Researcher: The target is a bromodomain-containing protein from Digenea: MEPVWIQEAKQLAEKIRPILNALRSHILAGPFQKPVTVDEAPDYYDIIVFPIDLSTMWERLKSNYYVTKSLFIADMMRMFHNCRTYNQQDSYLYRSANTLERYFINKMKEADLWP

The starting minibinder is: SKEAEKLIEKALKKLSKKDRKLFAKKFKDLVAFANGEEADPEDLALMAEEGDDPDEIAEIRRVLQELYRKYPGNLSDLYRKFIKSQ

Predicted starting complex, target first:
Amino acid sequence: MEPVWIQEAKQLAEKIRPILNALRSHILAGPFQKPVTVDEAPDYYDIIVFPIDLSTMWERLKSNYYVTKSLFIADMMRMFHNCRTYNQQDSYLYRSANTLERYFINKMKEADLWP
Amino acid sequence: SKEAEKLIEKALKKLSKKDRKLFAKKFKDLVAFANGEEADPEDLALMAEEGDDPDEIAEIRRVLQELYRKYPGNLSDLYRKFIKSQ
Repeated sequence: MEPVWIQEAKQLAEKIRPILNALRSHILAGPFQKPVTVDEAPDYYDIIVFPIDLSTMWERLKSNYYVTKSLFIADMMRMFHNCRTYNQQDSYLYRSANTLERYFINKMKEADLWP
Repeated sequence: SKEAEKLIEKALKKLSKKDRKLFAKKFKDLVAFANGEEADPEDLALMAEEGDDPDEIAEIRRVLQELYRKYPGNLSDLYRKFIKSQ
């Protein structure tokens, strides 16, 4: 018999998977799909201490890292925050983070996971 | 760039008539967003049930995401060339 907390983590993962997949499938998500490379932005890791991206979140989901909704929210919101920290406020990437954040929050609300 | 144009051409060969129209619509919306227009986040989502074939939808998504990541400054020019070729 599995402990209750393992059963609950698996149930949460089933709710998170379609939300993470919706973000990964979004057209604006291209810049967020994989880690930023040094070739794309040579100074990125001088400014962003704790990087995160959608592919890393997908691996964390598969490894049952997201045992609470707060861990998932923290990773996703950090991704948007990193983007807004590195990029200028009027840039297309900054605006992408804002649009994807609204999309994310709406999906979380639909799943009864927000806040 | 010629690389981006080839990416678009290869994708179109795989797409049904309905999914080519969907590609054109989402590409136009992406260009508008990149040029500073506000967008409903749902308008730039692309879910498998919107098209004829999940594999074709996945190709549209991959191409548009790649264009946005690699060629964001060229999107308007690429769209104009795409439309002229249709």

Modeller: All the structures and effects here are computed predictions, with no binding measurements behind them.

Researcher: What happens when the binder has phenylalanine in place of Leu30, tyrosine for Pro41, leucine for Glu42 and asparagine for Gln65?

Modeller: That mutant is predicted to be highly deleterious, with no reliable placement on the target. In the starting template, Leu30 and Gln65 touch target Ile27, Pro41 rests against target Thr99, Arg102 and Tyr103, and Glu42 pairs with target Lys107. Leucine cannot form that salt bridge, but no substitution can be singled out.

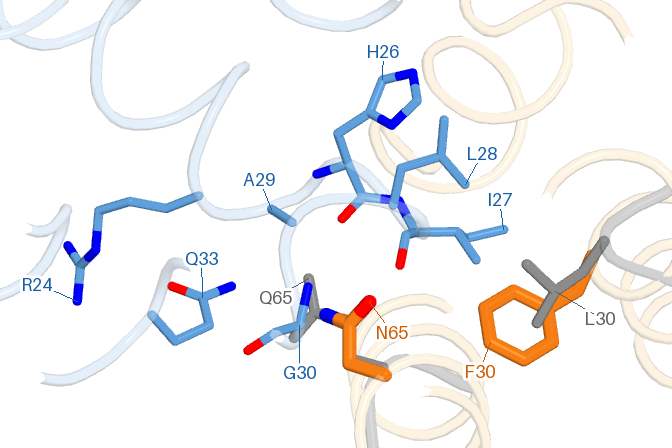
Asn65 and Phe30 overlaid on the template's pose near target His26, Ile27 and Gln33, with old side chains gray, new ones orange and target residues blue. Throughout, dashed lines are the polar contacts of just the one model drawn; some don't hold up in repeat predictions, and the text doesn't count them.

Researcher: And lysine in place of Ala32, asparagine for Gln65, leucine for Tyr68 and glycine for Pro72?

Modeller: It is predicted to bind far worse, and its position is uncertain. Ala32 has no steady partner, but Gln65 hydrogen-bonds to the target backbone at Arg24 and His26, while Tyr68 and Pro72 meet target Tyr92. Smaller side chains may leave these contacts out of reach.

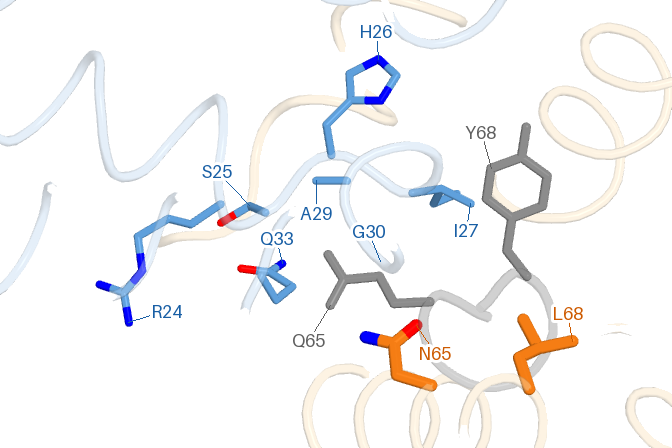
Asn65 and Leu68 overlaid on the template's pose, with target Arg24, His26 and Ile27.

Researcher: What about aspartate in place of Phe33, glycine for Ala34, and lysine for both Glu42 and Arg61?

Modeller: These are predicted to be severely damaging, leaving no dependable pose. Phe33, in helix 2, lies against target Leu28, Arg95, Ser96 and Thr99, where aspartate could be costly to bury. Lysine at 42 would also put a positive charge near target Lys107.

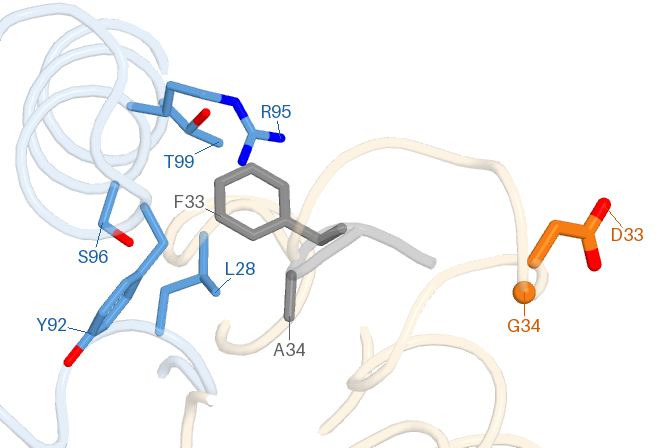
Asp33 and Gly34 overlaid on the template's pose near target Leu28, Arg95 and Thr99.

Researcher: How does the loop take phenylalanine in place of Gly36 and serine for Leu46?

Modeller: The pair is predicted to be deleterious. Phe36 reaches target Asp90, Tyr92 and Arg95, where glycine only grazes the arginine. However, Ser46 gives up leucine's contact with target Ile27, and the loop loses its bonds to target Arg102 and Lys107. The added surface apparently fails to compensate.

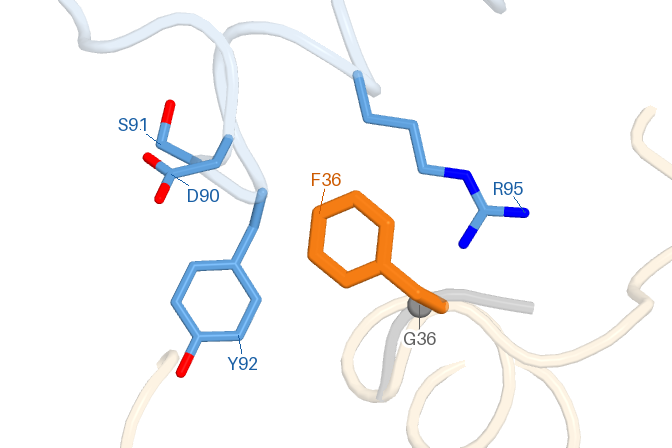
Phe36 beside target Asp90, Tyr92 and Arg95.

Researcher: Suppose we put serine in place of Ala45 and tyrosine in place of Arg69?

Modeller: This is predicted to be beneficial, and it becomes the template. Ser45 touches target Tyr103 as alanine does. Tyr69, in helix 3, still covers target Gly30 and Pro31, trading the salt bridge with target Glu40 for a hydrogen bond. Binder Met47 gains contact with target Ala22, but other contacts go, so the source of the gain is unclear.

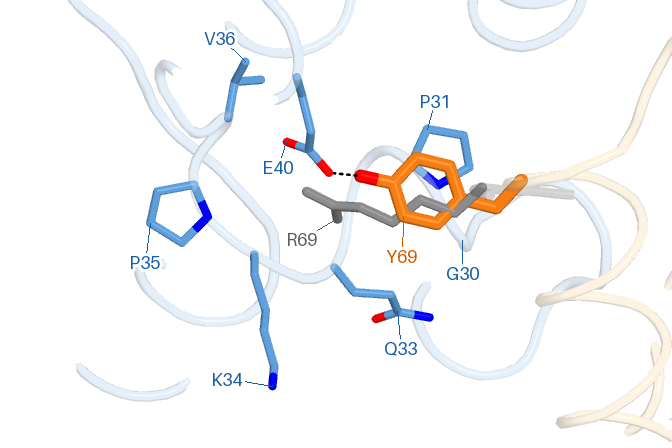
Tyr69 near target Gly30, Pro31 and Glu40.

Researcher: What comes of isoleucine in place of Phe33, tryptophan for Ala34, phenylalanine for Tyr68 and arginine for Tyr69?

Modeller: Predicted binding is much worse. Ile33 keeps target Leu28 but no longer lies against Arg95 and Thr99, and binder Glu37 loses its backbone bond to that arginine, although Trp34 makes one. Phe68 sheds tyrosine's hydrogen bonds, while Arg69 regains the salt bridge to target Glu40. Losing the ring at 33 may matter, but it is not isolated.

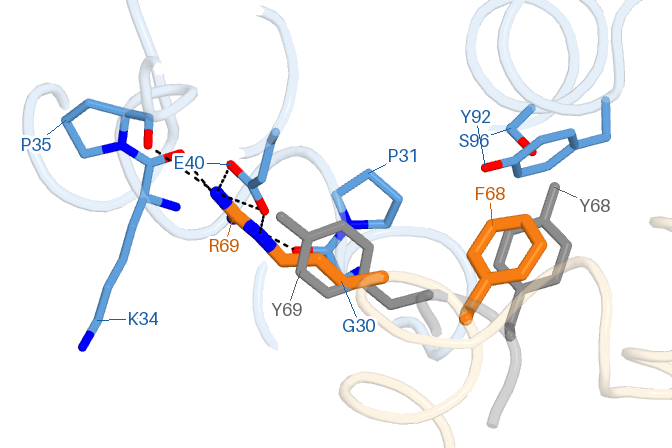
Arg69 and Phe68 with target Pro31, Glu40 and Tyr92.

Researcher: And tyrosine in place of Ala34, with valine for Leu44?

Modeller: That is predicted to bind worse. Val44 still touches target Ile27 and Leu28, but loses the backbone-to-backbone hydrogen bond with Ile27, perhaps because branching near the main chain alters the loop. Tyr34 gains a backbone bond to target Arg95 while binder Glu37 loses its own.

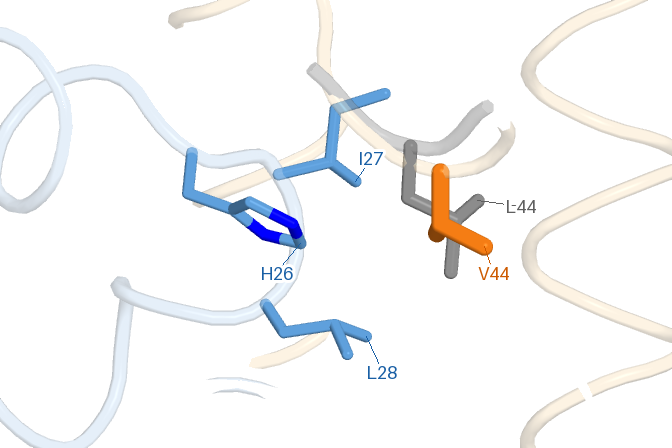
Val44 beside target His26, Ile27 and Leu28.

Researcher: What does glutamate in place of Gly36 do alongside tyrosine for Leu44?

Modeller: Together they are predicted to be very damaging. The binder shifts, and Glu36 finds no lasting partner. Tyr44 touches target Ile27 but loses the backbone bond and the contact with target Leu28, which binder Phe33 also leaves. The ring may be too bulky for this spot.

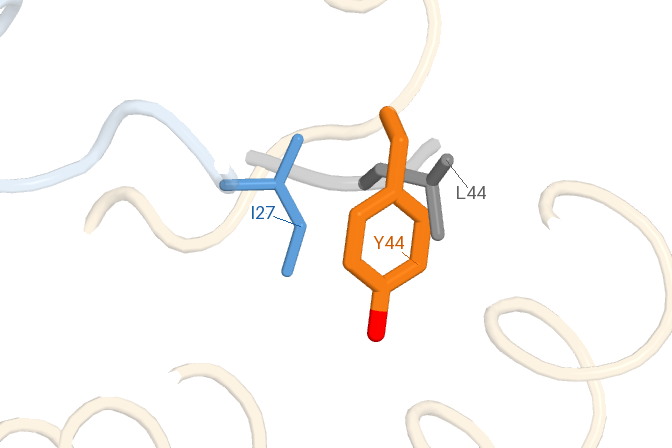
Tyr44 beside target Ile27, with the template overlaid on the mutant's pose.

Researcher: How about phenylalanine in place of Leu46, aspartate for Arg61, asparagine for Gln65 and glutamate for Tyr69?

Modeller: The set is predicted to be strongly deleterious. Phe46 stays on target Ile27, but Asp61 loses the hydrogen bond to the target backbone at Ser25, and Asn65 bonds to target Gly30 instead of Arg24. Glu69 sits close to target Glu40, so repulsion probably contributes.

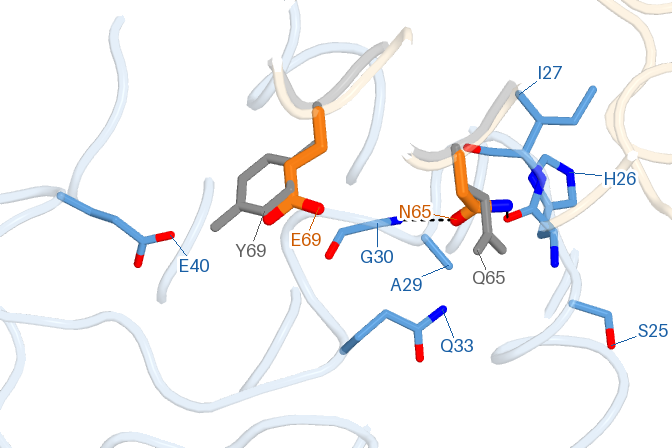
Asn65 and Glu69 with target His26, Gly30 and Glu40.

Researcher: What if aspartate stands in place of Phe33, with methionine for Leu44, leucine for Tyr68 and asparagine for Tyr69?

Modeller: This mutant is predicted to bind far worse. Met44 preserves leucine's contacts, but Asp33 leaves target Leu28 and Thr99 for Tyr92. Leu68 cannot hydrogen-bond to target Ser96, and Asn69 misses target Glu40. The loop's backbone bonds to target Arg95 and Arg102 also go, so the cost may be widely shared.

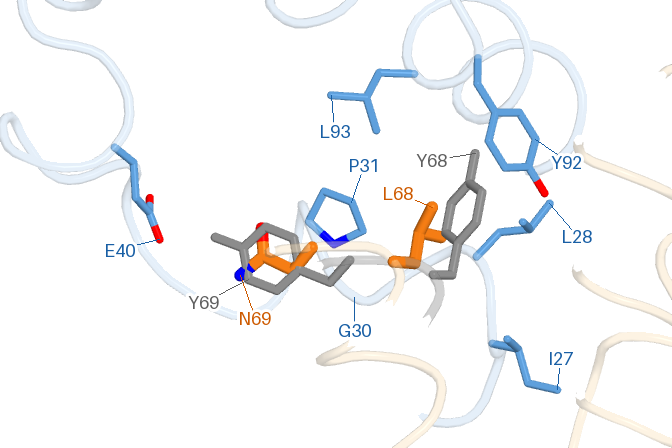
Leu68 and Asn69 with target Leu28, Pro31, Glu40 and Tyr92.

Researcher: And lysine in place of Phe33, with methionine for Glu42?

Modeller: They are predicted to be highly damaging, and no trustworthy complex emerges. Lysine would bring positive charge toward target Arg95 where a neutral ring sits, and methionine removes the acid that pairs with target Lys107. Either could be responsible.

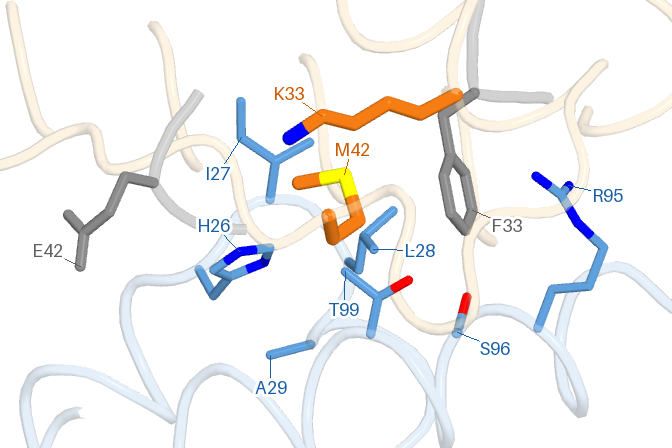
Lys33 and Met42 overlaid on the template's pose, with target Leu28, Arg95 and Thr99.

Researcher: What about tyrosine in place of Phe33 and phenylalanine for Met47?

Modeller: These are predicted to be neutral, so the template stays. Tyr33 keeps the ring's contacts and adds hydrogen bonds to target Thr99 and the Arg95 backbone. Phe47 touches target Ser25 as well as Ala22. A similar ring seems to fit at 33, though the extra contacts bring no evident gain.

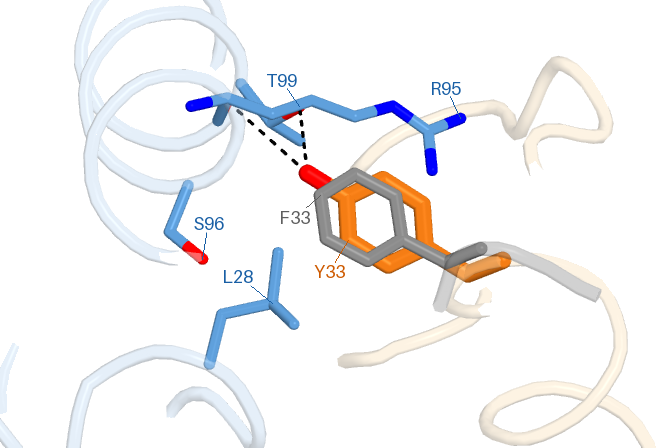
Tyr33 among target Leu28, Arg95, Ser96 and Thr99.

Researcher: How does the binder fare with phenylalanine in place of Tyr68, arginine for Tyr69, lysine for Gly73 and alanine for Lys84?

Modeller: The combination is predicted to be advantageous and is carried forward as the template. Phe68 lies against target Leu28, Pro31, Tyr92 and Ser96, apparently managing without a hydroxyl. Arg69 forms a salt bridge with target Glu40 and hydrogen-bonds to the target backbone at Gly30, Lys34 and Pro35. Lys73 and Ala84, in helix 4, make no steady contact, though they could act indirectly. The same 68 and 69 substitutions accompany Ile33 and Trp34 in an earlier mutant, which casts suspicion for that loss on the helix 2 changes.

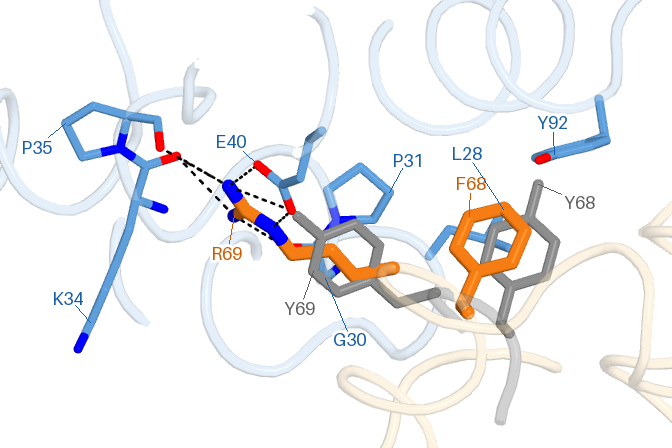
Arg69 and Phe68 with target Leu28, Pro31, Lys34, Glu40 and Tyr92.

Researcher: What follows from glycine in place of Pro41, isoleucine for Glu42, serine for Leu44 and proline for Arg69?

Modeller: Binding is predicted to be far worse. The loop rearranges: Gly41 loses contact, Ile42 leaves target Tyr103 and Lys107 for Ile27 and Leu28, and Ser44 no longer reaches Leu28. Pro69 retains only target Pro31, losing arginine's polar bonds, and may also strain helix 3.

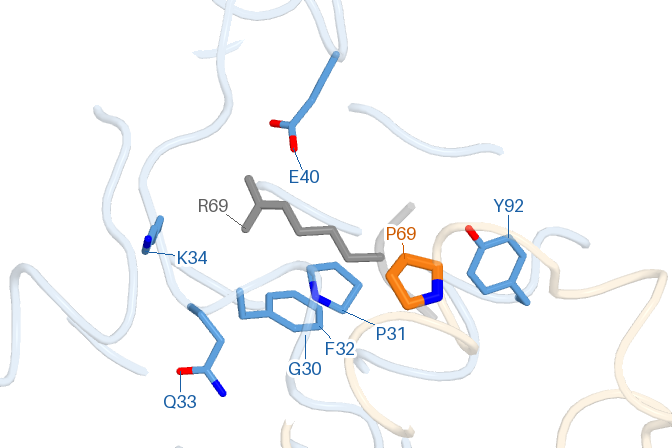
Pro69 near target Gly30, Pro31 and Glu40.

Researcher: And tryptophan in place of Phe33, glutamate for Ala39, and phenylalanine for both Pro41 and Leu46?

Modeller: This is predicted to be deleterious. Trp33 keeps the ring's contacts and hydrogen-bonds to target Thr99, while Glu39 and Phe46 retain their predecessors' partners. Phe41, however, only brushes target His26 and Thr99, and the salt bridge to target Lys107 disappears. Proline's compact, rigid shape may be what seats the loop.

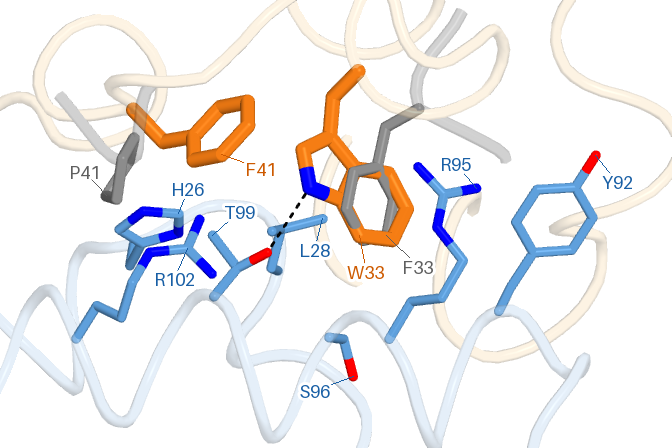
Trp33 and Phe41 with target His26, Arg95, Thr99 and Arg102.

Researcher: What about methionine in place of Phe33, leucine for Pro41, histidine for Leu46 and isoleucine for Leu64?

Modeller: They are predicted to be severely damaging, with no credible docking position. The ring at 33 and the loop proline go together, and both replaced leucines border target Ile27. The individual effects cannot be separated.

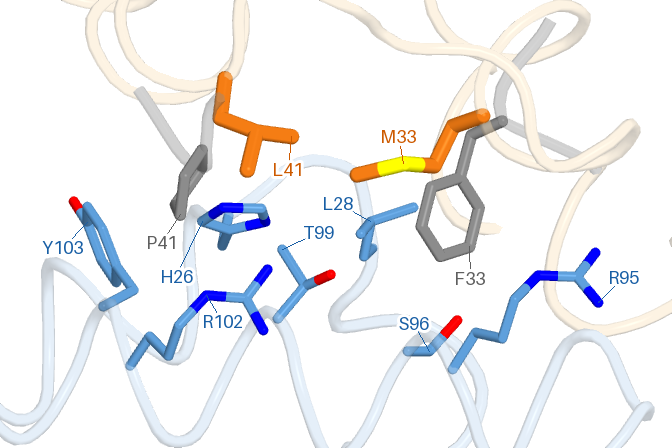
Met33 and Leu41 overlaid on the template's pose near target Leu28, Thr99 and Tyr103.

Researcher: Which design is best overall?

Modeller: The template with Ser45, Phe68, Lys73 and Ala84, and its original Arg69 restored. It is predicted to bind far better than the start, with a confidently modelled interface: SKEAEKLIEKALKKLSKKDRKLFAKKFKDLVAFANGEEADPEDLSLMAEEGDDPDEIAEIRRVLQELFRKYPKNLSDLYRKFIASQ

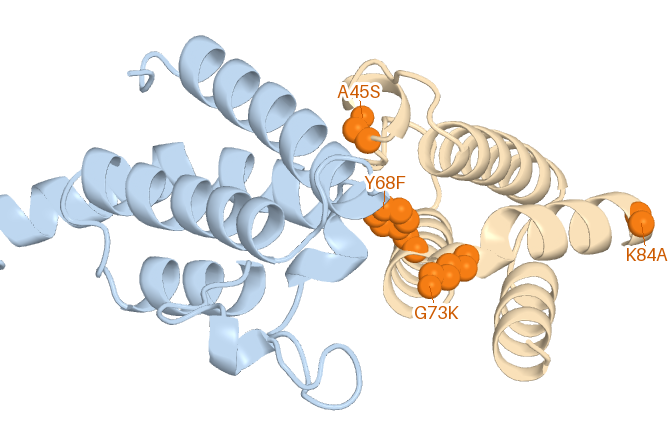
The final complex, with the target pale blue, the binder pale orange and side chains that differ from the start as orange spheres.

Researcher: So what does this target want from a binder?

Modeller: The predictions favor nonpolar cover around target Ile27 and Leu28, supplied by leucines at binder positions 30, 44, 46 and 64 and aromatic rings at 33 and 68. Phenylalanine suits both ring positions, and tyrosine appears tolerated at 33. In the loop they favor Pro41 against target Tyr103, Glu42 paired with target Lys107, and the backbone bond from Leu44 to target Ile27. Helix 3 is best served by long polar side chains, with Arg61, Gln65 and Arg69 reaching the target backbone and Arg69 also meeting target Glu40.

They disfavor charged or non-aromatic residues at 33, replacing Pro41, valine or tyrosine at 44, shortening Gln65, and an acid or proline at 69. Since every mutant combines substitutions, these single-position preferences remain inferences.